The target is a DUF190 domain-containing protein from Sciscionella.

Target sequence: MERVRLTIYVSDRETWHGAPLYAEIVHRARRAGLAGATVQHGIEGFGTHRRVHTEHVFRLNDELPMVITIVDEAEPVSEFVRDLEELPLEGMMTLEHVELLEH

Starting binder: MLVVNEIVRREKVAEEIARKVEENPELKIEDIEVRRVGDGFRVRVEFDDVDDEKADRYINILFDIAFKIEEENLIYDIIIEIRDEN

Co-folded model of the target and the binder:
Amino acid sequence: MERVRLTIYVSDRETWHGAPLYAEIVHRARRAGLAGATVQHGIEGFGTHRRVHTEHVFRLNDELPMVITIVDEAEPVSEFVRDLEELPLEGMMTLEHVELLEH
Amino acid sequence: MLVVNEIVRREKVAEEIARKVEENPELKIEDIEVRRVGDGFRVRVEFDDVDDEKADRYINILFDIAFKIEEENLIYDIIIEIRDEN
């Protein structure tokens, strides 16, 4: 069975019907029967810390990307990607072939 | 000093996530595992026999907890893994 890693980059501030878009993507992945999903903030310059510098909130950077990763069989993932077409995804999606190791 | 304080803070983050999950009586999740992965934390959540609307709500709560902790600490090192099978 061919396995793939789907990686989705989406702004942490994009919304769909009042909820975060990254959350909607995860909900759809679950309902599509995919085995799992991981979600994390994309980091700016790995290991970098940001702080609010004054009483007023400054934006040191623009929106941070969220990174969603799904590893599953190629065909279910392909169907899931088509299901996402109605969402206003402006970020990048990548697909990579992977080999699962037995452990 | 900074390295030591960061390590202690990160371990407290795992405890805070676990505590906030326990303080939300709406969450009925079979398994939550918080573990260190490299310099960060993985929060692994497994659902069993939970309808889709409840699962969506639980996942939203977990995202809010984790990402609020990251915002308060200004350290972005939590990975949330959602799984549906036993």

All the structures described here, and every gain, loss or lack of change in binding, are computed estimates rather than measurements.

The first variant has leucine in place of Glu53, a residue of the binder's second helix that only grazes target Arg31, and serine in place of Glu81, which rests against target Thr38 from the third strand. Introduced into this binder, the two mutations are predicted to impair binding severely. Leu53 finds no lasting partner, while Ser81 hydrogen-bonds to Thr38. That bond evidently does not offset the cost, which could come from either mutation. The starting design remains the running best.

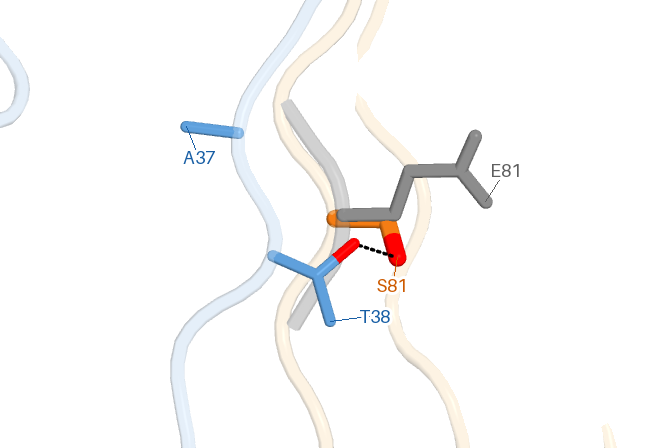
Serine in place of Glu81 beside target Ala37 and Thr38, with the old side chain gray, the new one orange and target residues blue. Each close-up shows one of several predicted models, with close polar atoms joined by dashes; only those that persist from model to model count as bonds in the text.

Next is phenylalanine in place of Asp84, which sits in the loop after the third strand and forms a salt bridge with target Arg30. The predicted consequence is stronger binding. Phe84 lies against target Val26, Ala29, Arg30, Ala35 and Gly36, and its backbone hydrogen-bonds to that of Ala35. Binder Asp77 also gains a backbone hydrogen bond to target Gln40. Covering this largely nonpolar patch, where the target's helix turns toward its strand, is probably worth more than the charge pair. Phe84 is carried forward.

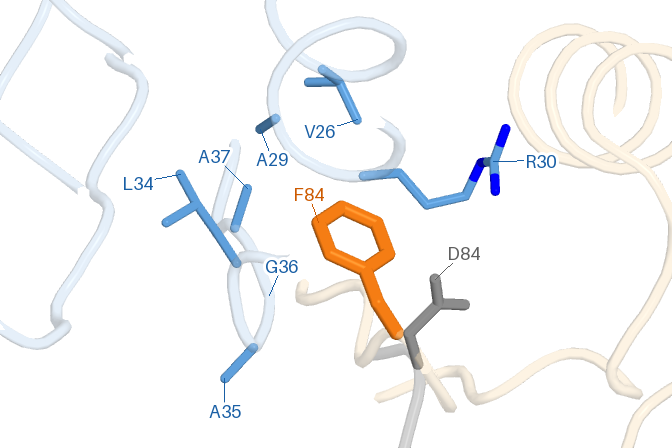
Phenylalanine in place of Asp84, with target Val26, Ala29, Arg30 and Leu34 through Ala37.

In the second helix, leucine in place of Asp52 is paired with alanine in place of Ile59. The aspartate touches target Arg30 and Arg31, with a salt bridge to the former, and the isoleucine covers target Val26 and His27. This variant is expected to engage the target far less strongly than the running best. It cannot be placed reliably, so its contacts are unknown. Losing the charge pair, the nonpolar bulk or both could be responsible.

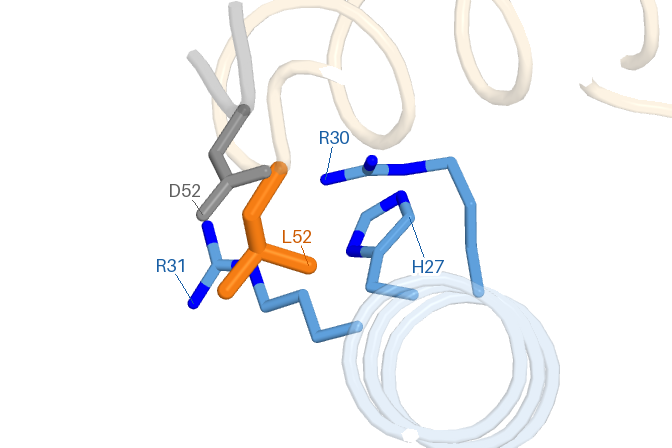
Leucine in place of Asp52, overlaid on the earlier design's pose near target His27, Arg30 and Arg31.

Arginine in place of Ile78 alters a third-strand residue that only brushes target Val39 and Gln40. In this binder, the mutation greatly impairs predicted binding, and no trustworthy arrangement of the complex emerges. With so little direct contact at stake, the isoleucine may instead support the binder's own fold, a job that suits a long, charged side chain poorly.

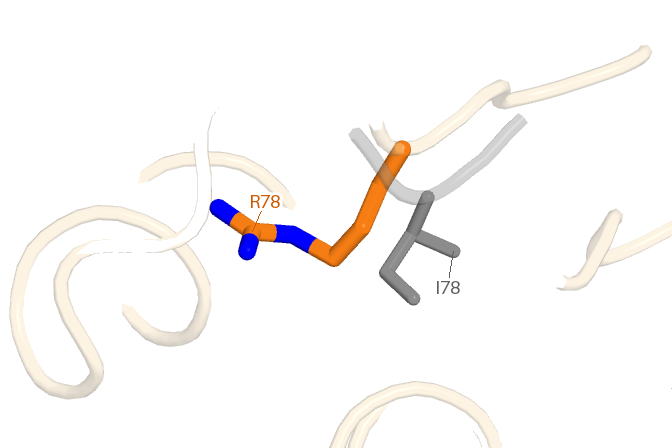
Arginine in place of Ile78, with no target residue near enough to draw.

Methionine in place of Glu81 revisits the contact with target Thr38. The computed consequence is essentially preserved binding. Met81 only skims target Ala37 and Thr38, which suggests that neither the glutamate's charge nor its packing is essential. The running best keeps Glu81.

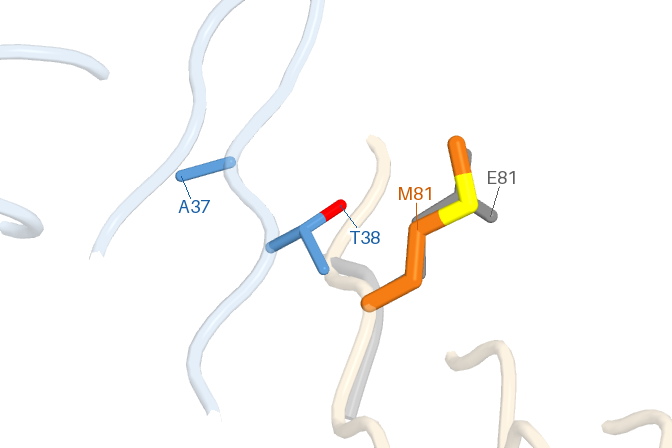
Methionine in place of Glu81, beside target Ala37 and Thr38.

Another variant has threonine in place of Glu70 and tryptophan in place of Ile82. Glu70 hydrogen-bonds to target His41 from the second helix, while the backbone of Ile82, in the third strand, pairs with that of target Ala37. The variant is modelled as engaging the target much more weakly than the running best, with no dependable binding geometry. Threonine may be too short to reach His41, or tryptophan may crowd the paired strands; the two effects cannot be separated here.

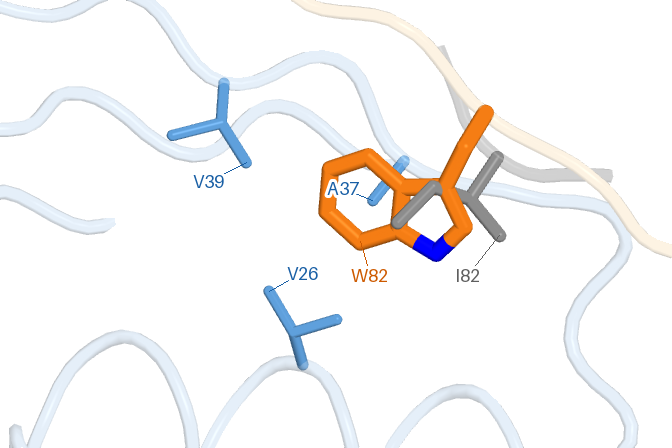
Tryptophan in place of Ile82, with target Val26, Ala37 and Val39.

Valine in place of Phe63 changes a second-helix residue that nestles among target Tyr22, Ala23, Val26 and Val39. Once introduced, it is predicted to impair binding sharply. Of those partners, Val63 reaches only Tyr22. The small side chain probably leaves the hydrophobic patch underfilled, and its branching near the backbone is also less suited to a helix.

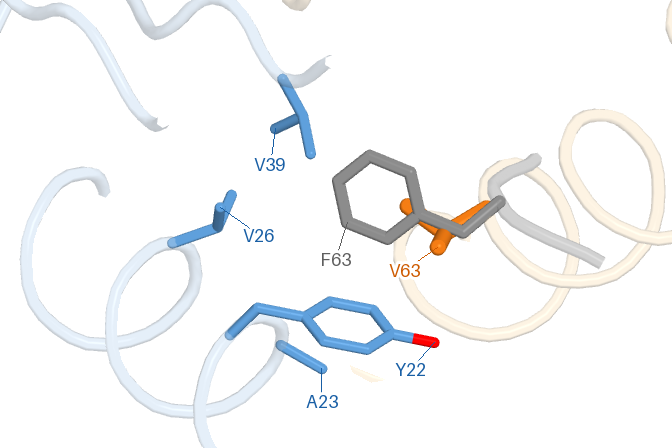
Valine in place of Phe63, with target Tyr22, Ala23, Val26 and Val39.

Leucine in place of Phe63 replaces the same ring on the same patch. The predicted result is binding at about the same level. Leu63 keeps target Tyr22, Ala23 and Val39, though not Val26, and binder Phe67 gains contact with Val39. An aromatic ring thus seems dispensable if the side chain has enough nonpolar reach. Phe63 stays in the running best.

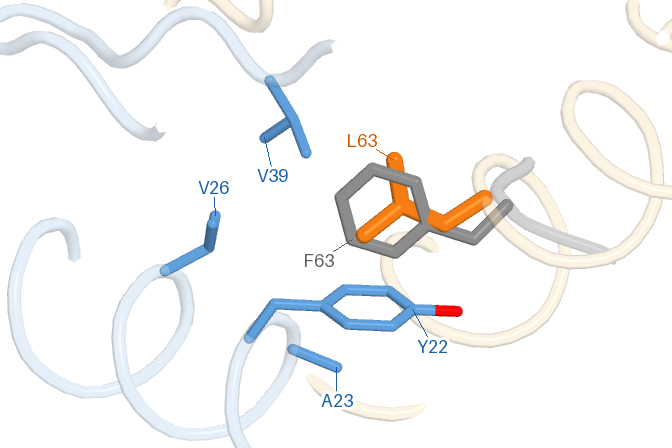
Leucine in place of Phe63, with target Tyr22, Ala23, Val26 and Val39.

Tryptophan in place of Asp52 comes together with phenylalanine in place of Ile80. Asp52 lies against target Arg30 and Arg31, and Ile80 joins the third strand to target Val39 through a main-chain hydrogen bond. This variant is predicted to hold the target far less strongly than the running best, and its position on the target is uncertain. Both variants that remove Asp52 fare badly, consistent with a useful salt bridge, but each has a second mutation, and here a ring at position 80 could disturb the strand.

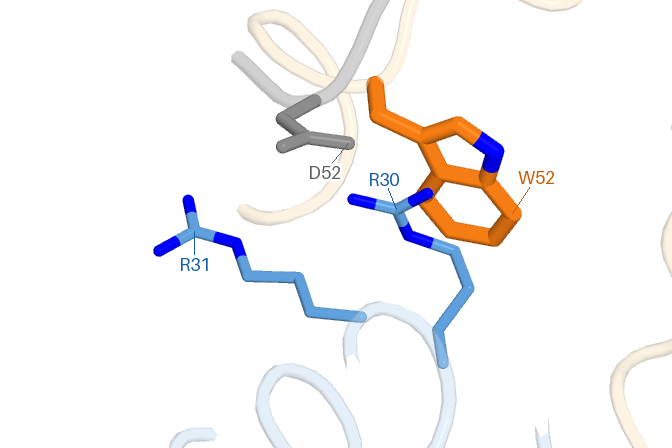
Tryptophan in place of Asp52, overlaid on the earlier design's pose near target Arg30 and Arg31.

The next pair is aspartate in place of Glu70, the partner of target His41, and methionine in place of Phe84, which covers the patch around target Val26 and Ala35. Together they greatly impair modelled binding. The shorter Asp70 hardly reaches His41, and Met84 keeps only target Arg30, losing the backbone bond to Ala35. Among other shifts, binder Asp77 lets go of target Gln40. Both mutated sites lose contacts, so both plausibly contribute.

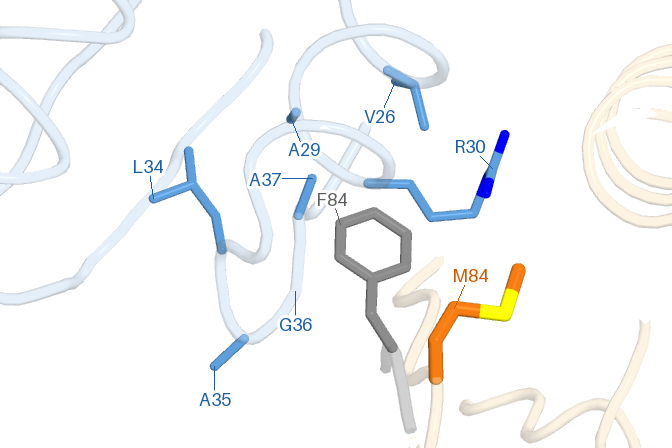
Methionine in place of Phe84, with target Val26, Ala29, Arg30 and Leu34 through Ala37.

Glutamine in place of Asp56 neutralizes a second-helix residue that leans on target His27 and forms a salt bridge with target Arg31. The expected consequence is little change in binding. Gln56 still touches His27 but gives up the salt bridge. Binder Asn60 loses its hydrogen bond to His27, while binder Asp52 gains hydrogen bonding to that histidine and binder Val50 makes a backbone bond to target Arg30. These exchanges may roughly cancel, and Asp56 is retained.

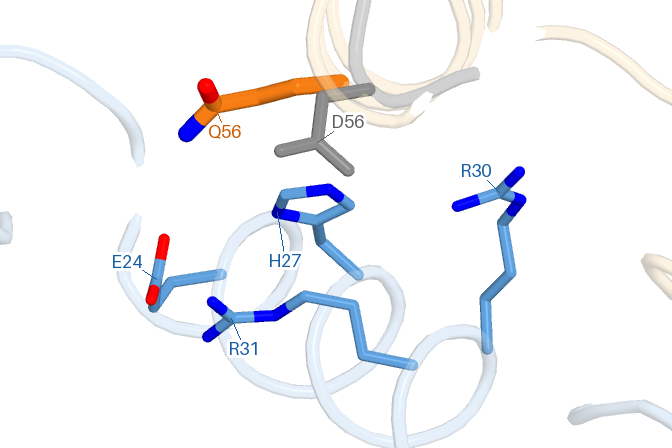
Glutamine in place of Asp56, with target Glu24, His27, Arg30 and Arg31.

Aspartate in place of Asn60 is then combined with histidine in place of Glu81. Asn60 hydrogen-bonds to target His27 from the second helix, and Glu81 rests on target Thr38. This variant is predicted to engage the target more strongly than the running best. Both new residues keep their predecessors' contacts, and binder Phe84 now also reaches target Ala37. A carboxylate may be a better partner for His27, or the histidine ring may sit better on Thr38, but the contacts do not settle which matters. Both mutations join Phe84 in the running best.

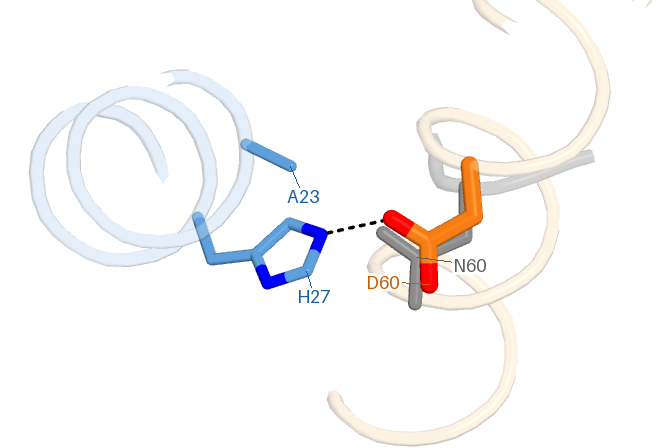
Aspartate in place of Asn60, beside target Ala23 and His27.

Valine in place of Ile79 shortens a third-strand side chain lying across target Thr38 and Gln40. In this binder it has no appreciable effect on predicted binding. Val79 touches the same residues, although binder Asp77 loses its backbone bond to Gln40. Both side chains are branched and favor strands, so the extra carbon probably adds little. The running best keeps Ile79.

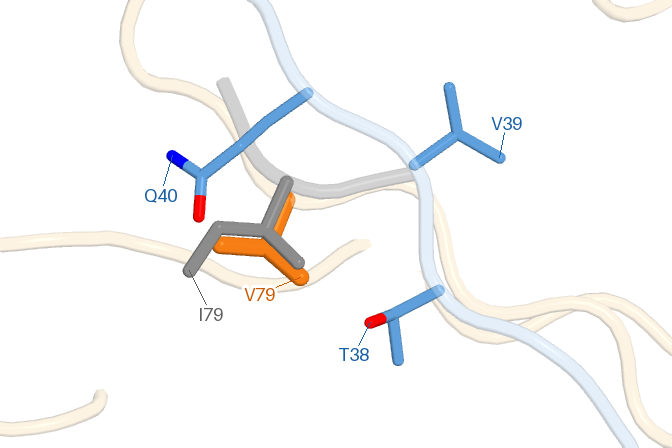
Valine in place of Ile79, with target Thr38, Val39 and Gln40.

Glutamine in place of Asp77 changes the loop residue that makes that backbone bond to target Gln40. The computed consequence is much weaker binding. Gln77 has no persistent contact with the target, although binder Asp52, Asp56 and His81 gain or rearrange hydrogen bonds. The lost bond alone is an unlikely explanation, since the preceding variant sheds it without penalty. Aspartate may instead help shape the loop leading into the third strand.

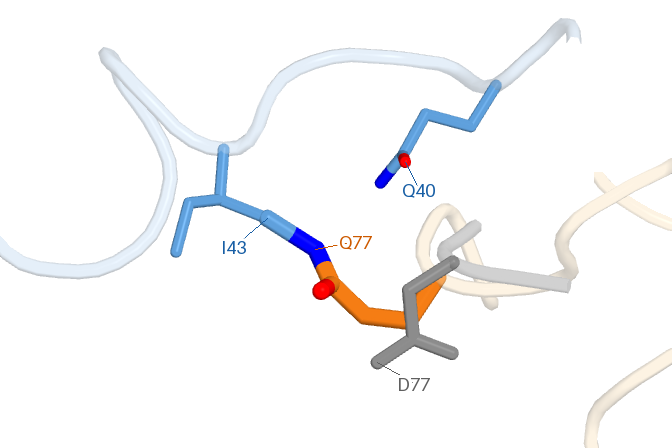
Glutamine in place of Asp77, near target Gln40 and Ile43.

Proline in place of Val4, a first-helix residue with no regular target partner, accompanies valine in place of Ile79, over target Thr38 and Gln40. The variant is expected to engage the target about as strongly as the running best. Pro4 stays out of the interface, and Val79 keeps the isoleucine's contacts. Proline is perhaps tolerated because it falls so near the start of the helix. Neither mutation is carried forward.

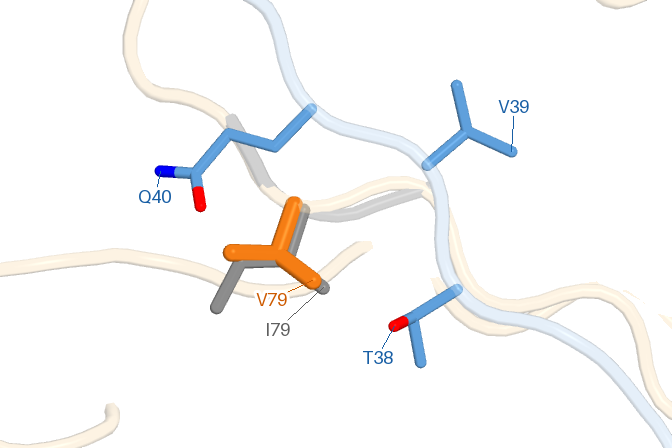
Valine in place of Ile79 in the Pro4 variant, with target Thr38, Val39 and Gln40.

Proline in place of Ile75 alters the loop between the second helix and third strand, at a residue with no sustained target contact. Introduced here, it is predicted to impair binding heavily. Pro75 makes no lasting contact either, but binder Asp77 loses its bond to target Gln40, and contacts shift around target His27 and Arg30. Those changes do not clearly account for so large a drop; proline's restricted backbone may distort the loop.

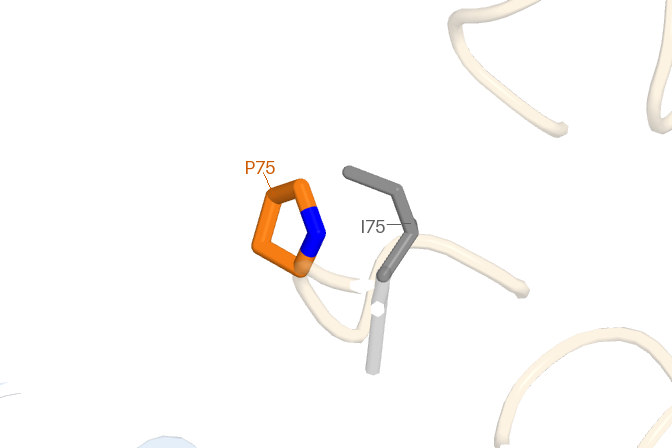
Proline in place of Ile75, with no target residue near enough to draw.

Glutamate in place of Lys54 reverses a second-helix charge that has no stable target partner, and comes with valine in place of Ile79, the neighbor of target Thr38 and Gln40. The predicted consequence is preserved binding. Glu54 also stays clear of the target and Val79 keeps the same neighbors, so the charge at position 54 appears to matter little. Neither mutation is kept.

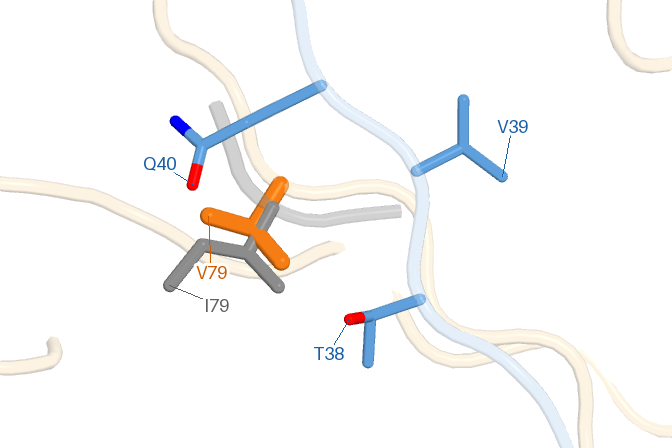
Valine in place of Ile79 in the Glu54 variant, with target Thr38, Val39 and Gln40.

The best design overall has aspartate in place of Asn60, histidine in place of Glu81 and phenylalanine in place of Asp84. It is predicted to bind far better than the starting design, and its interface is modelled with confidence.

Final binder: MLVVNEIVRREKVAEEIARKVEENPELKIEDIEVRRVGDGFRVRVEFDDVDDEKADRYIDILFDIAFKIEEENLIYDIIIHIRFEN

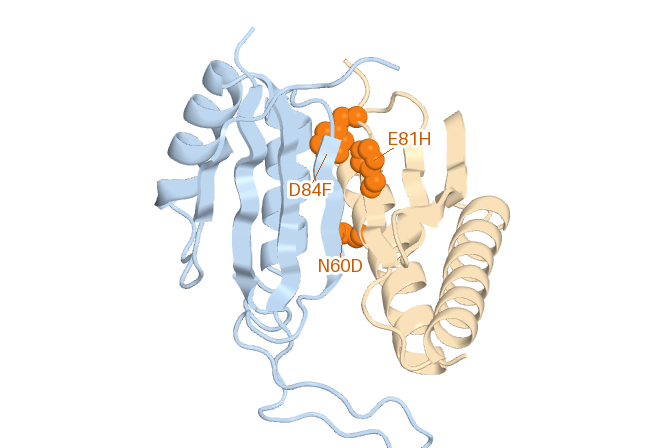
The whole final complex, with the target pale blue, the binder pale orange and the side chains that differ from the start as orange spheres.

The predictions favor a binder that pairs a strand with the target's strand and covers the adjoining nonpolar surface. The backbones of binder Ile80, Ile82 and Phe84 bond to target Val39, Ala37 and Ala35, respectively. The clearest single gain comes from an aromatic ring at binder position 84, against target Val26, Ala29 and Ala35. Position 63 needs a sizeable hydrophobic side chain, phenylalanine or leucine rather than valine, with binder Ile59 and Phe67 extending the nonpolar face on either side.

Around that core, the favored design meets the target's arginines and histidines with acidic side chains: binder Asp52 with Arg30, Asp56 with Arg31, Asp60 with His27, Glu70 with His41 and Glu71 with Arg59. Their individual worth is mostly unresolved; glutamine serves about as well at position 56, and the benefit of Asp60 is seen only alongside His81. Binder position 79 accepts isoleucine or valine, and position 81 allows some variety.

The predictions argue against arginine at binder position 78, proline at 75 and glutamine at 77, probably because this stretch sets up the pairing strand while touching the target only lightly. Less certainly, since the evidence comes from paired mutations, they also discourage bulky aromatics at 80 and 82, hydrophobic replacements for Asp52, shorter side chains at 59 and 70, and the combination of Leu53 with Ser81.